Biochemist: How does a small protein grip a site that combines exposed strand backbone, which needs hydrogen-bond partners, with greasy side chains that need cover from water? Our target is an IS200/IS605 family transposase, and we start from a 66-residue minibinder.

Target: MSVQEKSHLSNYLRKRHSVTKLVVHLVFTTKFRRKLFDAQMIEQLREAFGSACEKLECNLLEMEGETDHVHLLIAYPPKLAVSVLVNNLKSVSSRRICILNTHIPRQSKSAALWSRSYFACSAGGATIETLREYVQSQVTPE

Starting binder: QDDRDTVRWLVPVNGKSPEQQQQAYDQGKADFLATIPEDERKKVKVRIEVFYAKTGRFLGFREFVQ

Folding the sequences together gives this model.
């Protein structure tokens, strides 16, 4: 099979792809549960998460924020590792928040905005309201 | 040390009996496996956390490593 024939087959297979996406709830908490976010910051986060999702061929279906955490409902292609999605979301949002909000305290030697752990569940596993009750009641370690 | 991030996979329950909690752990594991592709499972640490839906009260957890 020639190189050109393999190339044409590759294009054909890509055109026939039907993308089925999985849906996941994600919750990110601020490092040490710091109460950082106001309404303006939540909108900045929404824009950052939306932009990151778009670049990864994901859909940000729902986003709600509190002063110390955010809830995300995201459709993502099965080929995308959720760890890669999460890392990208945290990196993009942290950069955007820090650039736009220079007043965020630097008393901690750590520059991390988000806790390393995160919460997740299936889209049908719980409502955002139910998850908010649980997450708000948690004493989050470092 | 294991430097992987921990996914805290949440399962609400309507009852607090040991049987209901065990069913929730089984369901949470099944939901995690159905939602998270095989390639990703090896890249995270997973904790299935069960909580009482009505109040948000933590009831318990189970960990597993893929």
């Amino acid at each position: 099979m020639s190189v050109q024939e393999k190339s044409h087959l590759s294009n054909y297979l890509r055109k026939r792809h039907s993308v089925t996406k999985l849906v996941v709830h994600l919750v990110f908490t601020t490092k040490f549960r710091r109460k950082l976010f106001d309404a303006q910051m939540i909108e900045q986060l929404r824009e950052a998460f939306g932009s990151a999702c778009e670049k990864l061929e994901c859909n940000l279906l729902e986003m709600e924020g509190e002063t110390d955490h955010v809830h995300l409902l995201i459709a993502y292609p099965p080929k995308l590792a959720v760890s890669v999605l999460v890392n990208n979301l945290k990196s993009v949002s942290s950069r955007r928040i820090c650039i736009l909000n220079t007043h965020i305290p630097r008393q901690s030697k750590s520059a991390a905005l988000w806790s390393r752990s995160y919460f997740a569940c299936s889209a049908g596993g719980a409502t955002i309201e139910t998850l908010r009750e649980y997450v708000q009641s948690q004493v989050t370690p470092e | 040390q294991d430097d992987r991030d921990t996914v805290r996979w949440l399962v609400p329950v309507n009852g607090k009996s040991p049987e209901q909690q065990q069913q929730a752990y089984d369901q949470g594991k099944a939901d995690f496996l159905a939602t998270i592709p095989e390639d990703e499972r090896k890249k995270v640490k997973v904790r299935i956390e069960v909580f009482y839906a009505k109040t948000g009260r933590f009831l318990g957890f189970r960990e597993f490593v893929q």

Structural biologist: It has to match both shape and chemistry. Every structure and binding effect I describe is inferred by computation, not observed.

Biochemist: Each round alters the template, meaning the best design so far. What happens with Val44 to Ala, in a binder loop?

Structural biologist: Computed binding goes down sharply. Valine only grazes target Ser83 and Tyr118, and alanine makes no lasting contact. Other contacts shift, with binder Thr35 losing target Val24 and Tyr76, so valine may help position that part of the binder.

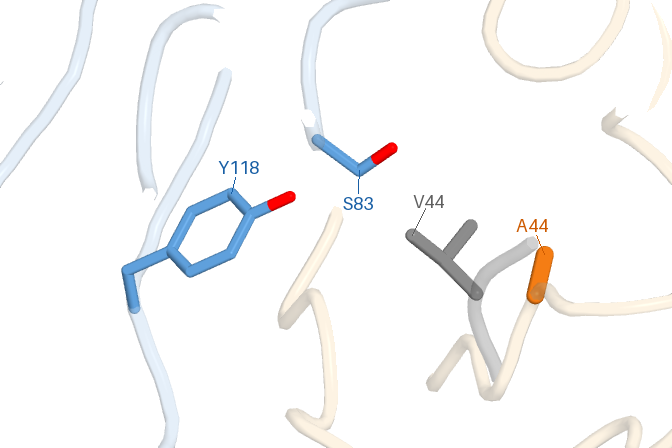
Val44 to Ala, with the old side chain gray, the new one orange, and target Ser83 and Tyr118 blue. These views use one predicted model apiece and draw its polar contacts as dashes; the description keeps to bonds found in a majority of the models.

Biochemist: And Ala34 to Arg, in the binder's first helix?

Structural biologist: That is predicted to weaken binding. Either residue merely brushes target Leu22, so the long, charged side chain gains no partner. Meanwhile, binder Pro37 and Glu40 lose their packing against target Leu22 and Val82, respectively.

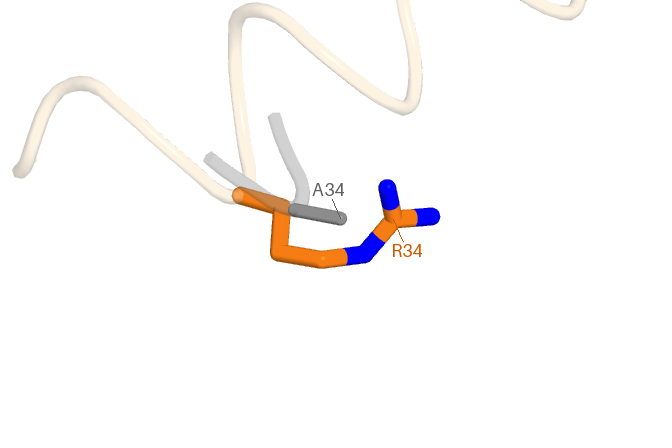
Ala34 to Arg, with no target residue near enough to draw.

Biochemist: What about Trp9 to Phe, in the first strand?

Structural biologist: Computed binding falls steeply. Tryptophan lies against target Val24, Ala120, Cys121 and Ser122, whereas the variant has no reliable placement. The smaller ring may fill that space poorly.

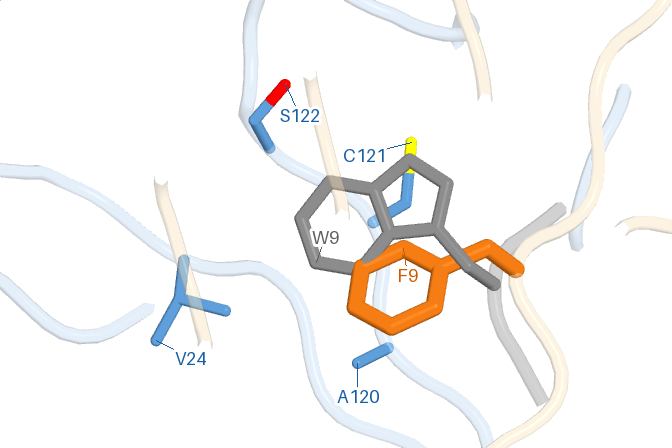
Trp9 to Phe, with target Val24, Ala120, Cys121 and Ser122.

Biochemist: Phe58 to Leu, in the third strand?

Structural biologist: Predicted binding goes down. Both residues touch target Tyr134, but the binder loses packing against target Val24 and Leu22. An aromatic ring may seat the whole binder better than a branched chain.

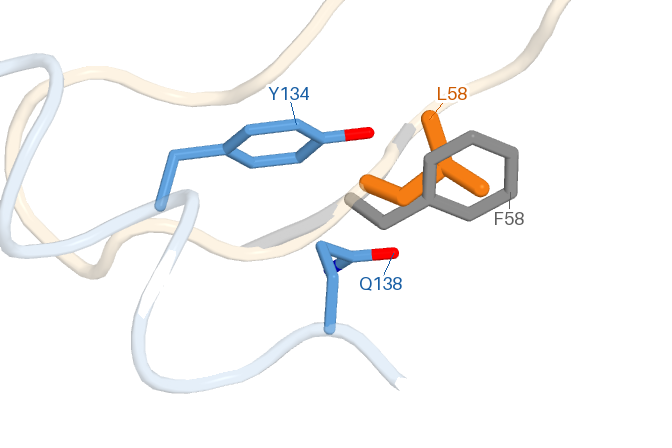
Phe58 to Leu, with target Tyr134 and Gln138.

Biochemist: How does Arg8 to Lys fare, in the first strand?

Structural biologist: It lowers computed binding. Lysine keeps the positive charge, the backbone hydrogen bonds with target Tyr118 and Ala120, and the contact with target Phe119. The contacts don't explain the loss.

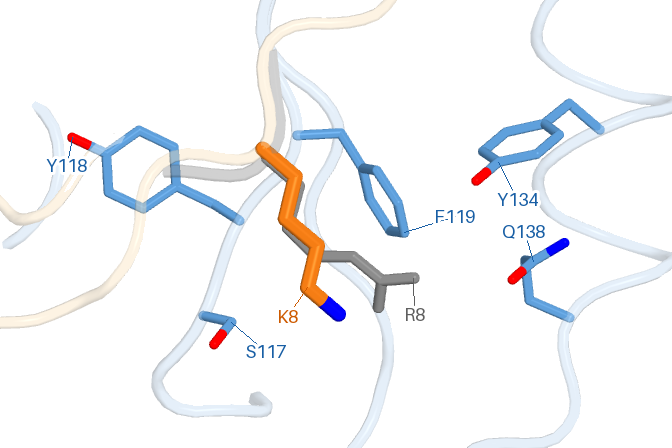
Arg8 to Lys, with target Tyr118, Phe119 and Gln138.

Biochemist: And Thr35 to Ala, in the first helix?

Structural biologist: Computed binding goes up, and this becomes the template. Threonine touches target Val24, and its backbone hydrogen-bonds to target Tyr76. Alanine instead nestles against target Val82, forming a backbone-to-backbone hydrogen bond. Binder Ile36, Pro37 and Glu40 gain packing on target Ser83, Ala81 and Val84, respectively, although binder Trp9 loses target Val24, Cys121 and Ser122. The smaller side chain seems to let this segment settle differently.

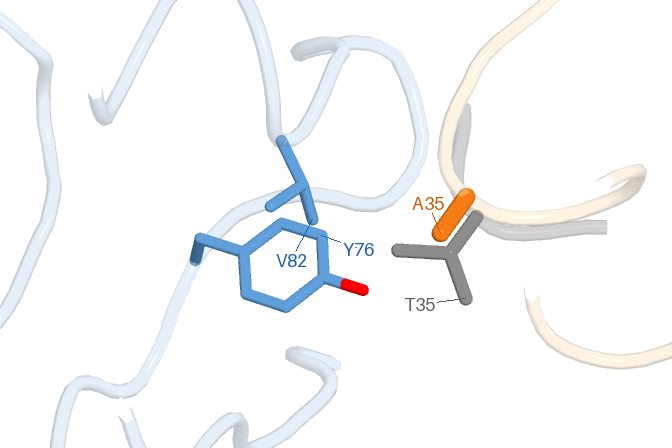
Thr35 to Ala, with the old binder overlaid on the new pose, beside target Tyr76 and Val82.

Biochemist: What does Pro12 to Met do, in the first strand?

Structural biologist: It is predicted to weaken binding greatly. Proline rests on target Gly125 and Ala126, while the methionine variant cannot be placed with confidence. Such small target residues probably suit a compact ring that can approach closely.

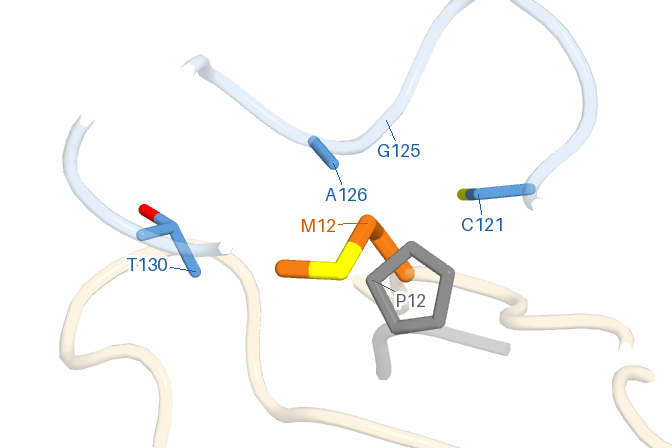
Pro12 to Met, with target Gly125 and Ala126.

Biochemist: Pro37 to Glu, in the loop after the first helix?

Structural biologist: Computed binding drops. Proline's contact with target Ala81 gives way to a glancing touch on target Pro78, and binder Ala35 loses its hold on target Val82. Proline's rigidity may keep this segment aligned.

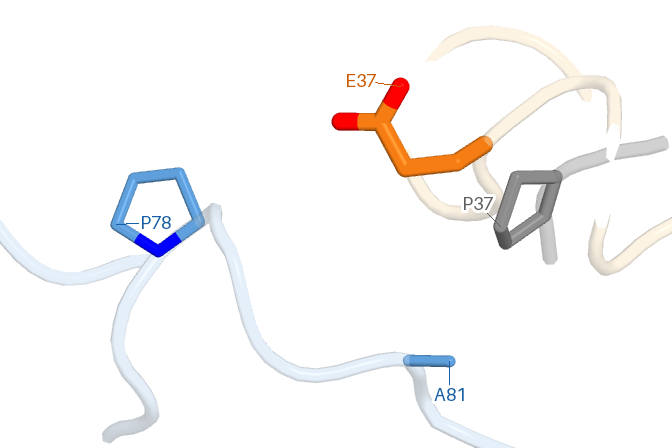
Pro37 to Glu, with target Pro78 and Ala81.

Biochemist: Back in the first helix, what about Ala35 to Gln?

Structural biologist: Predicted binding goes down a long way. Glutamine hydrogen-bonds to target Tyr76 but gives up the packing and backbone bond with target Val82. Since threonine also trails alanine, small size appears more useful here than a polar group.

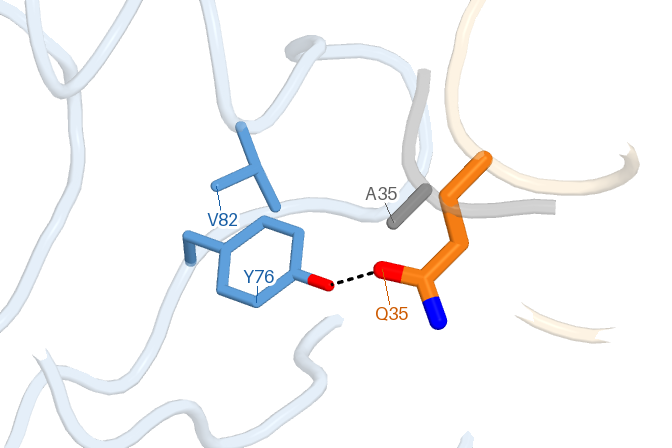
Ala35 to Gln, with target Tyr76 and Val82.

Biochemist: And the neighboring loop substitution, Ile36 to His?

Structural biologist: Computed binding falls markedly. Histidine still touches target Ser83, as isoleucine does, but binder Glu40 loses its hydrogen bond to that serine. The flat, polar ring may disturb the local fit.

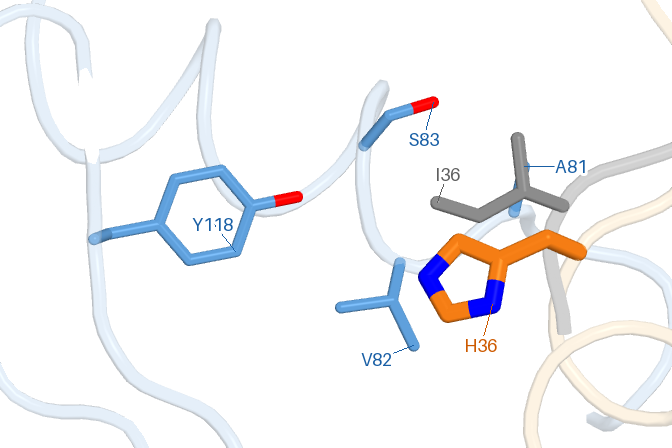
Ile36 to His, with target Ala81, Val82, Ser83 and Tyr118.

Biochemist: What happens with Glu40 to Ile, in the second helix?

Structural biologist: It is predicted to weaken binding severely. In the template, glutamate hydrogen-bonds to target Ser83 and leans on target Val84. Isoleucine's side chain cannot make that bond, and no dependable bound arrangement emerges.

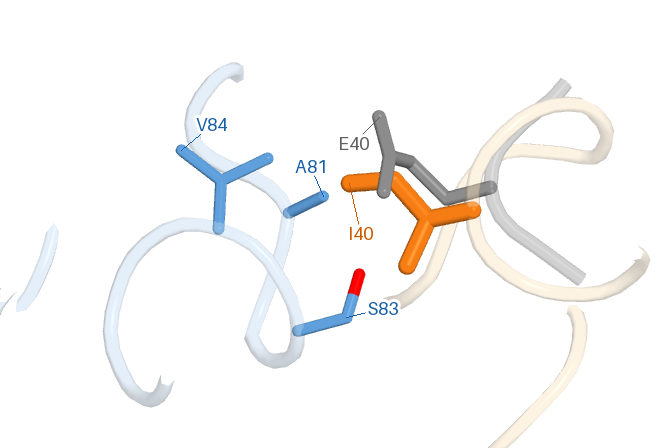
Glu40 to Ile, overlaid on the template's pose, with target Ala81, Ser83 and Val84.

Biochemist: And Glu40 to Val?

Structural biologist: Computed binding again goes down sharply, with the placement uncertain. Both replacements lack the carboxylate that meets target Ser83. Both also branch near the backbone, which helices tolerate poorly, so either feature could contribute.

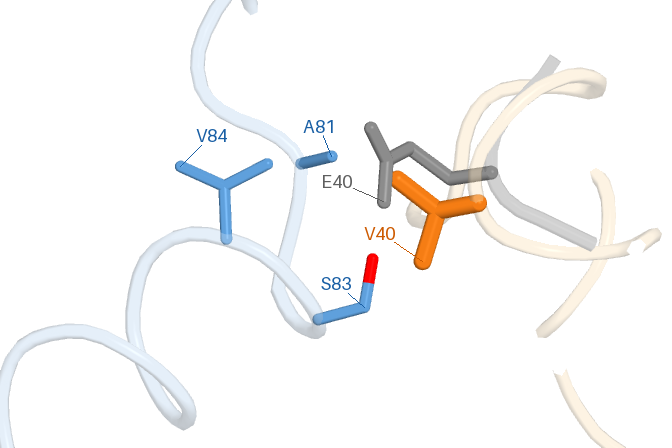
Glu40 to Val, overlaid on the template's pose, with target Ala81, Ser83 and Val84.

Biochemist: How about Thr6 to Leu, in the first strand?

Structural biologist: That is predicted to strengthen binding, so Leu6 joins Ala35 in the template. Leucine keeps threonine's contact with target Ser117 and backbone bond with target Tyr118, and also reaches target Pro141. Binder Arg8 gains a hydrogen bond to the backbone of target Val139. The longer, nonpolar side chain may help secure the target's C-terminal stretch.

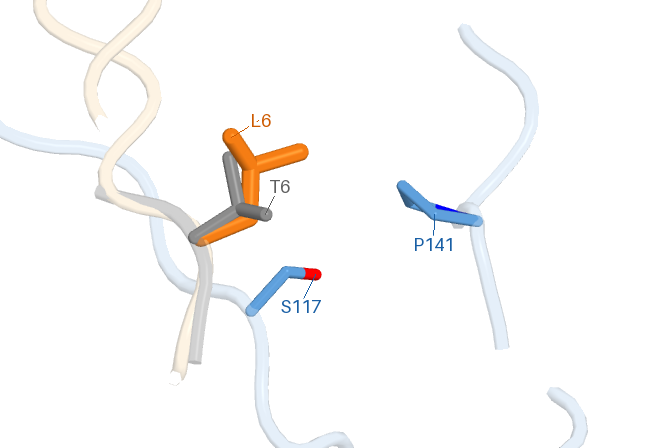
Thr6 to Leu, with target Ser117 and Pro141.

Biochemist: Asp5 to Asn, in the loop just before it?

Structural biologist: Computed binding goes down. Asparagine still lies against target Arg116, but a hydrogen bond replaces the salt bridge. The side chains are similar in shape, which points to the lost charge.

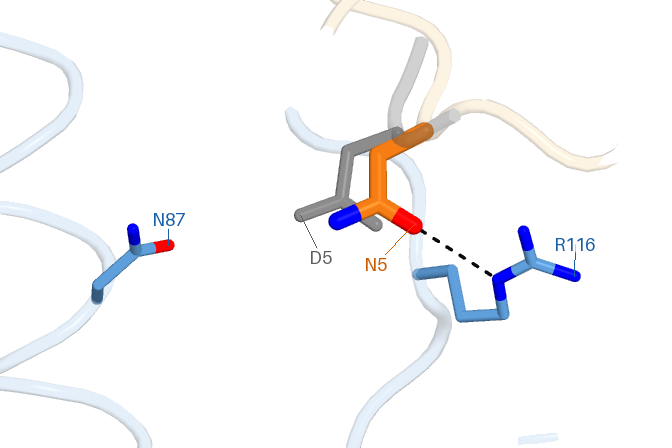
Asp5 to Asn, with target Asn87 and Arg116.

Biochemist: What does a round with Pro37 to Thr show?

Structural biologist: A large drop in predicted binding. Threonine loses proline's contact with target Ala81 and finds no stable replacement, while binder Leu6 slips off target Pro141. As with glutamate, the loop may miss proline's constrained ring.

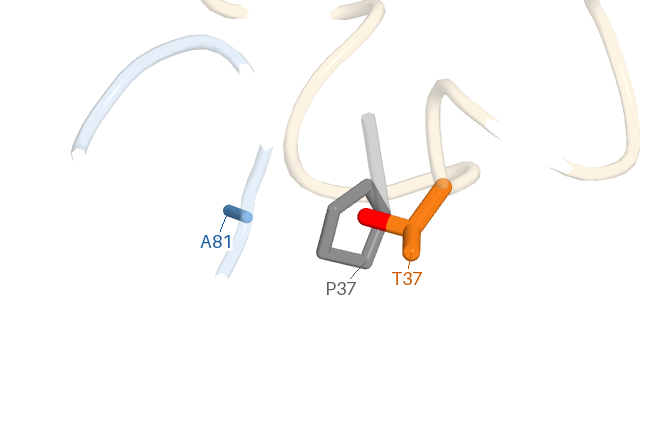
Pro37 to Thr, with target Ala81.

Biochemist: And Val7 to Leu, in the first strand?

Structural biologist: Computed binding goes down steeply. Both residues sit against target Tyr118, so the contacts leave this unexplained. Valine's smaller size or stronger preference for strands might matter.

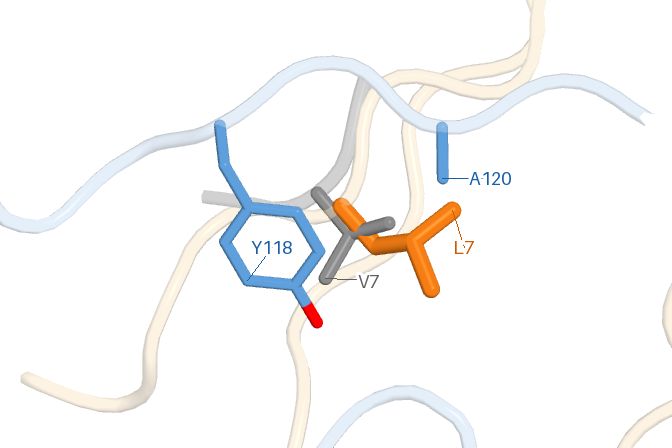
Val7 to Leu, with target Tyr118 and Ala120.

Biochemist: What about Pro12 to Tyr, further along that strand?

Structural biologist: It is predicted to weaken binding greatly. Proline's fit against target Gly125 and Ala126 gives way to an uncertain placement. Tyrosine, like methionine, adds bulk and removes a backbone constraint, and either change could be responsible.

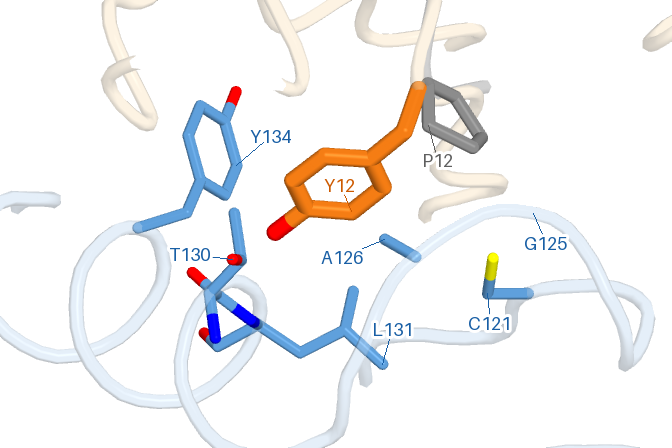
Pro12 to Tyr, overlaid on the template's pose, with target Gly125, Ala126, Thr130 and Tyr134.

Biochemist: Which design comes out best?

Structural biologist: The template carrying Thr35 to Ala and Thr6 to Leu. Its computed binding is far above the starting design's, and its interface is predicted with confidence.

Final binder: QDDRDLVRWLVPVNGKSPEQQQQAYDQGKADFLAAIPEDERKKVKVRIEVFYAKTGRFLGFREFVQ

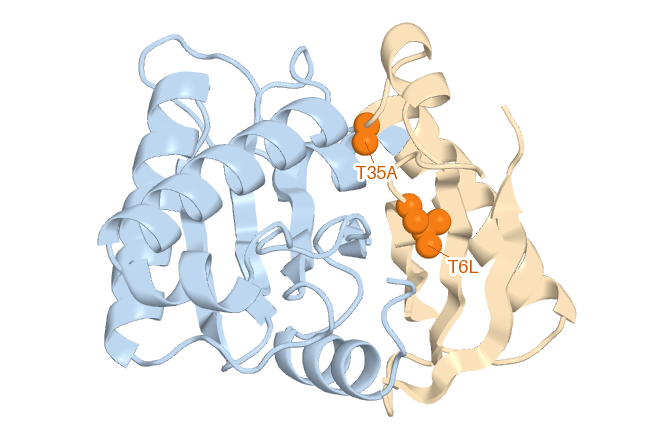
The final complex, with the target pale blue, the binder pale orange, and the substituted Leu6 and Ala35 side chains as orange spheres.

Biochemist: So what does this target want from a binder?

Structural biologist: The predictions favor a strand whose backbone, at binder positions 6, 8 and 10, pairs with target Tyr118 and Ala120. Along it, they prefer leucine at 6 to reach target Pro141, valine at 7, arginine at 8, tryptophan at 9 and compact proline at 12. Just before it, a negative charge at 5 meets target Arg116.

Against target Ala81 through Val84, they favor small Ala35, nonpolar Ile36, rigid Pro37 and hydrogen-bonding Glu40 on the binder, with Ala34 and Val44 retained nearby. Around target Tyr134, binder Phe58 is preferred to leucine. Binder Leu10, Glu49 and Phe51 also meet that tyrosine, though no round tests them.

The models argue against bulk at binder positions 12 and 35, replacing proline at 37, neutralizing position 5, and branched hydrophobic residues at 40. Even conservative substitutions at 7, 8 and 9 lower computed binding, so chemical resemblance alone is a poor guide along this strand.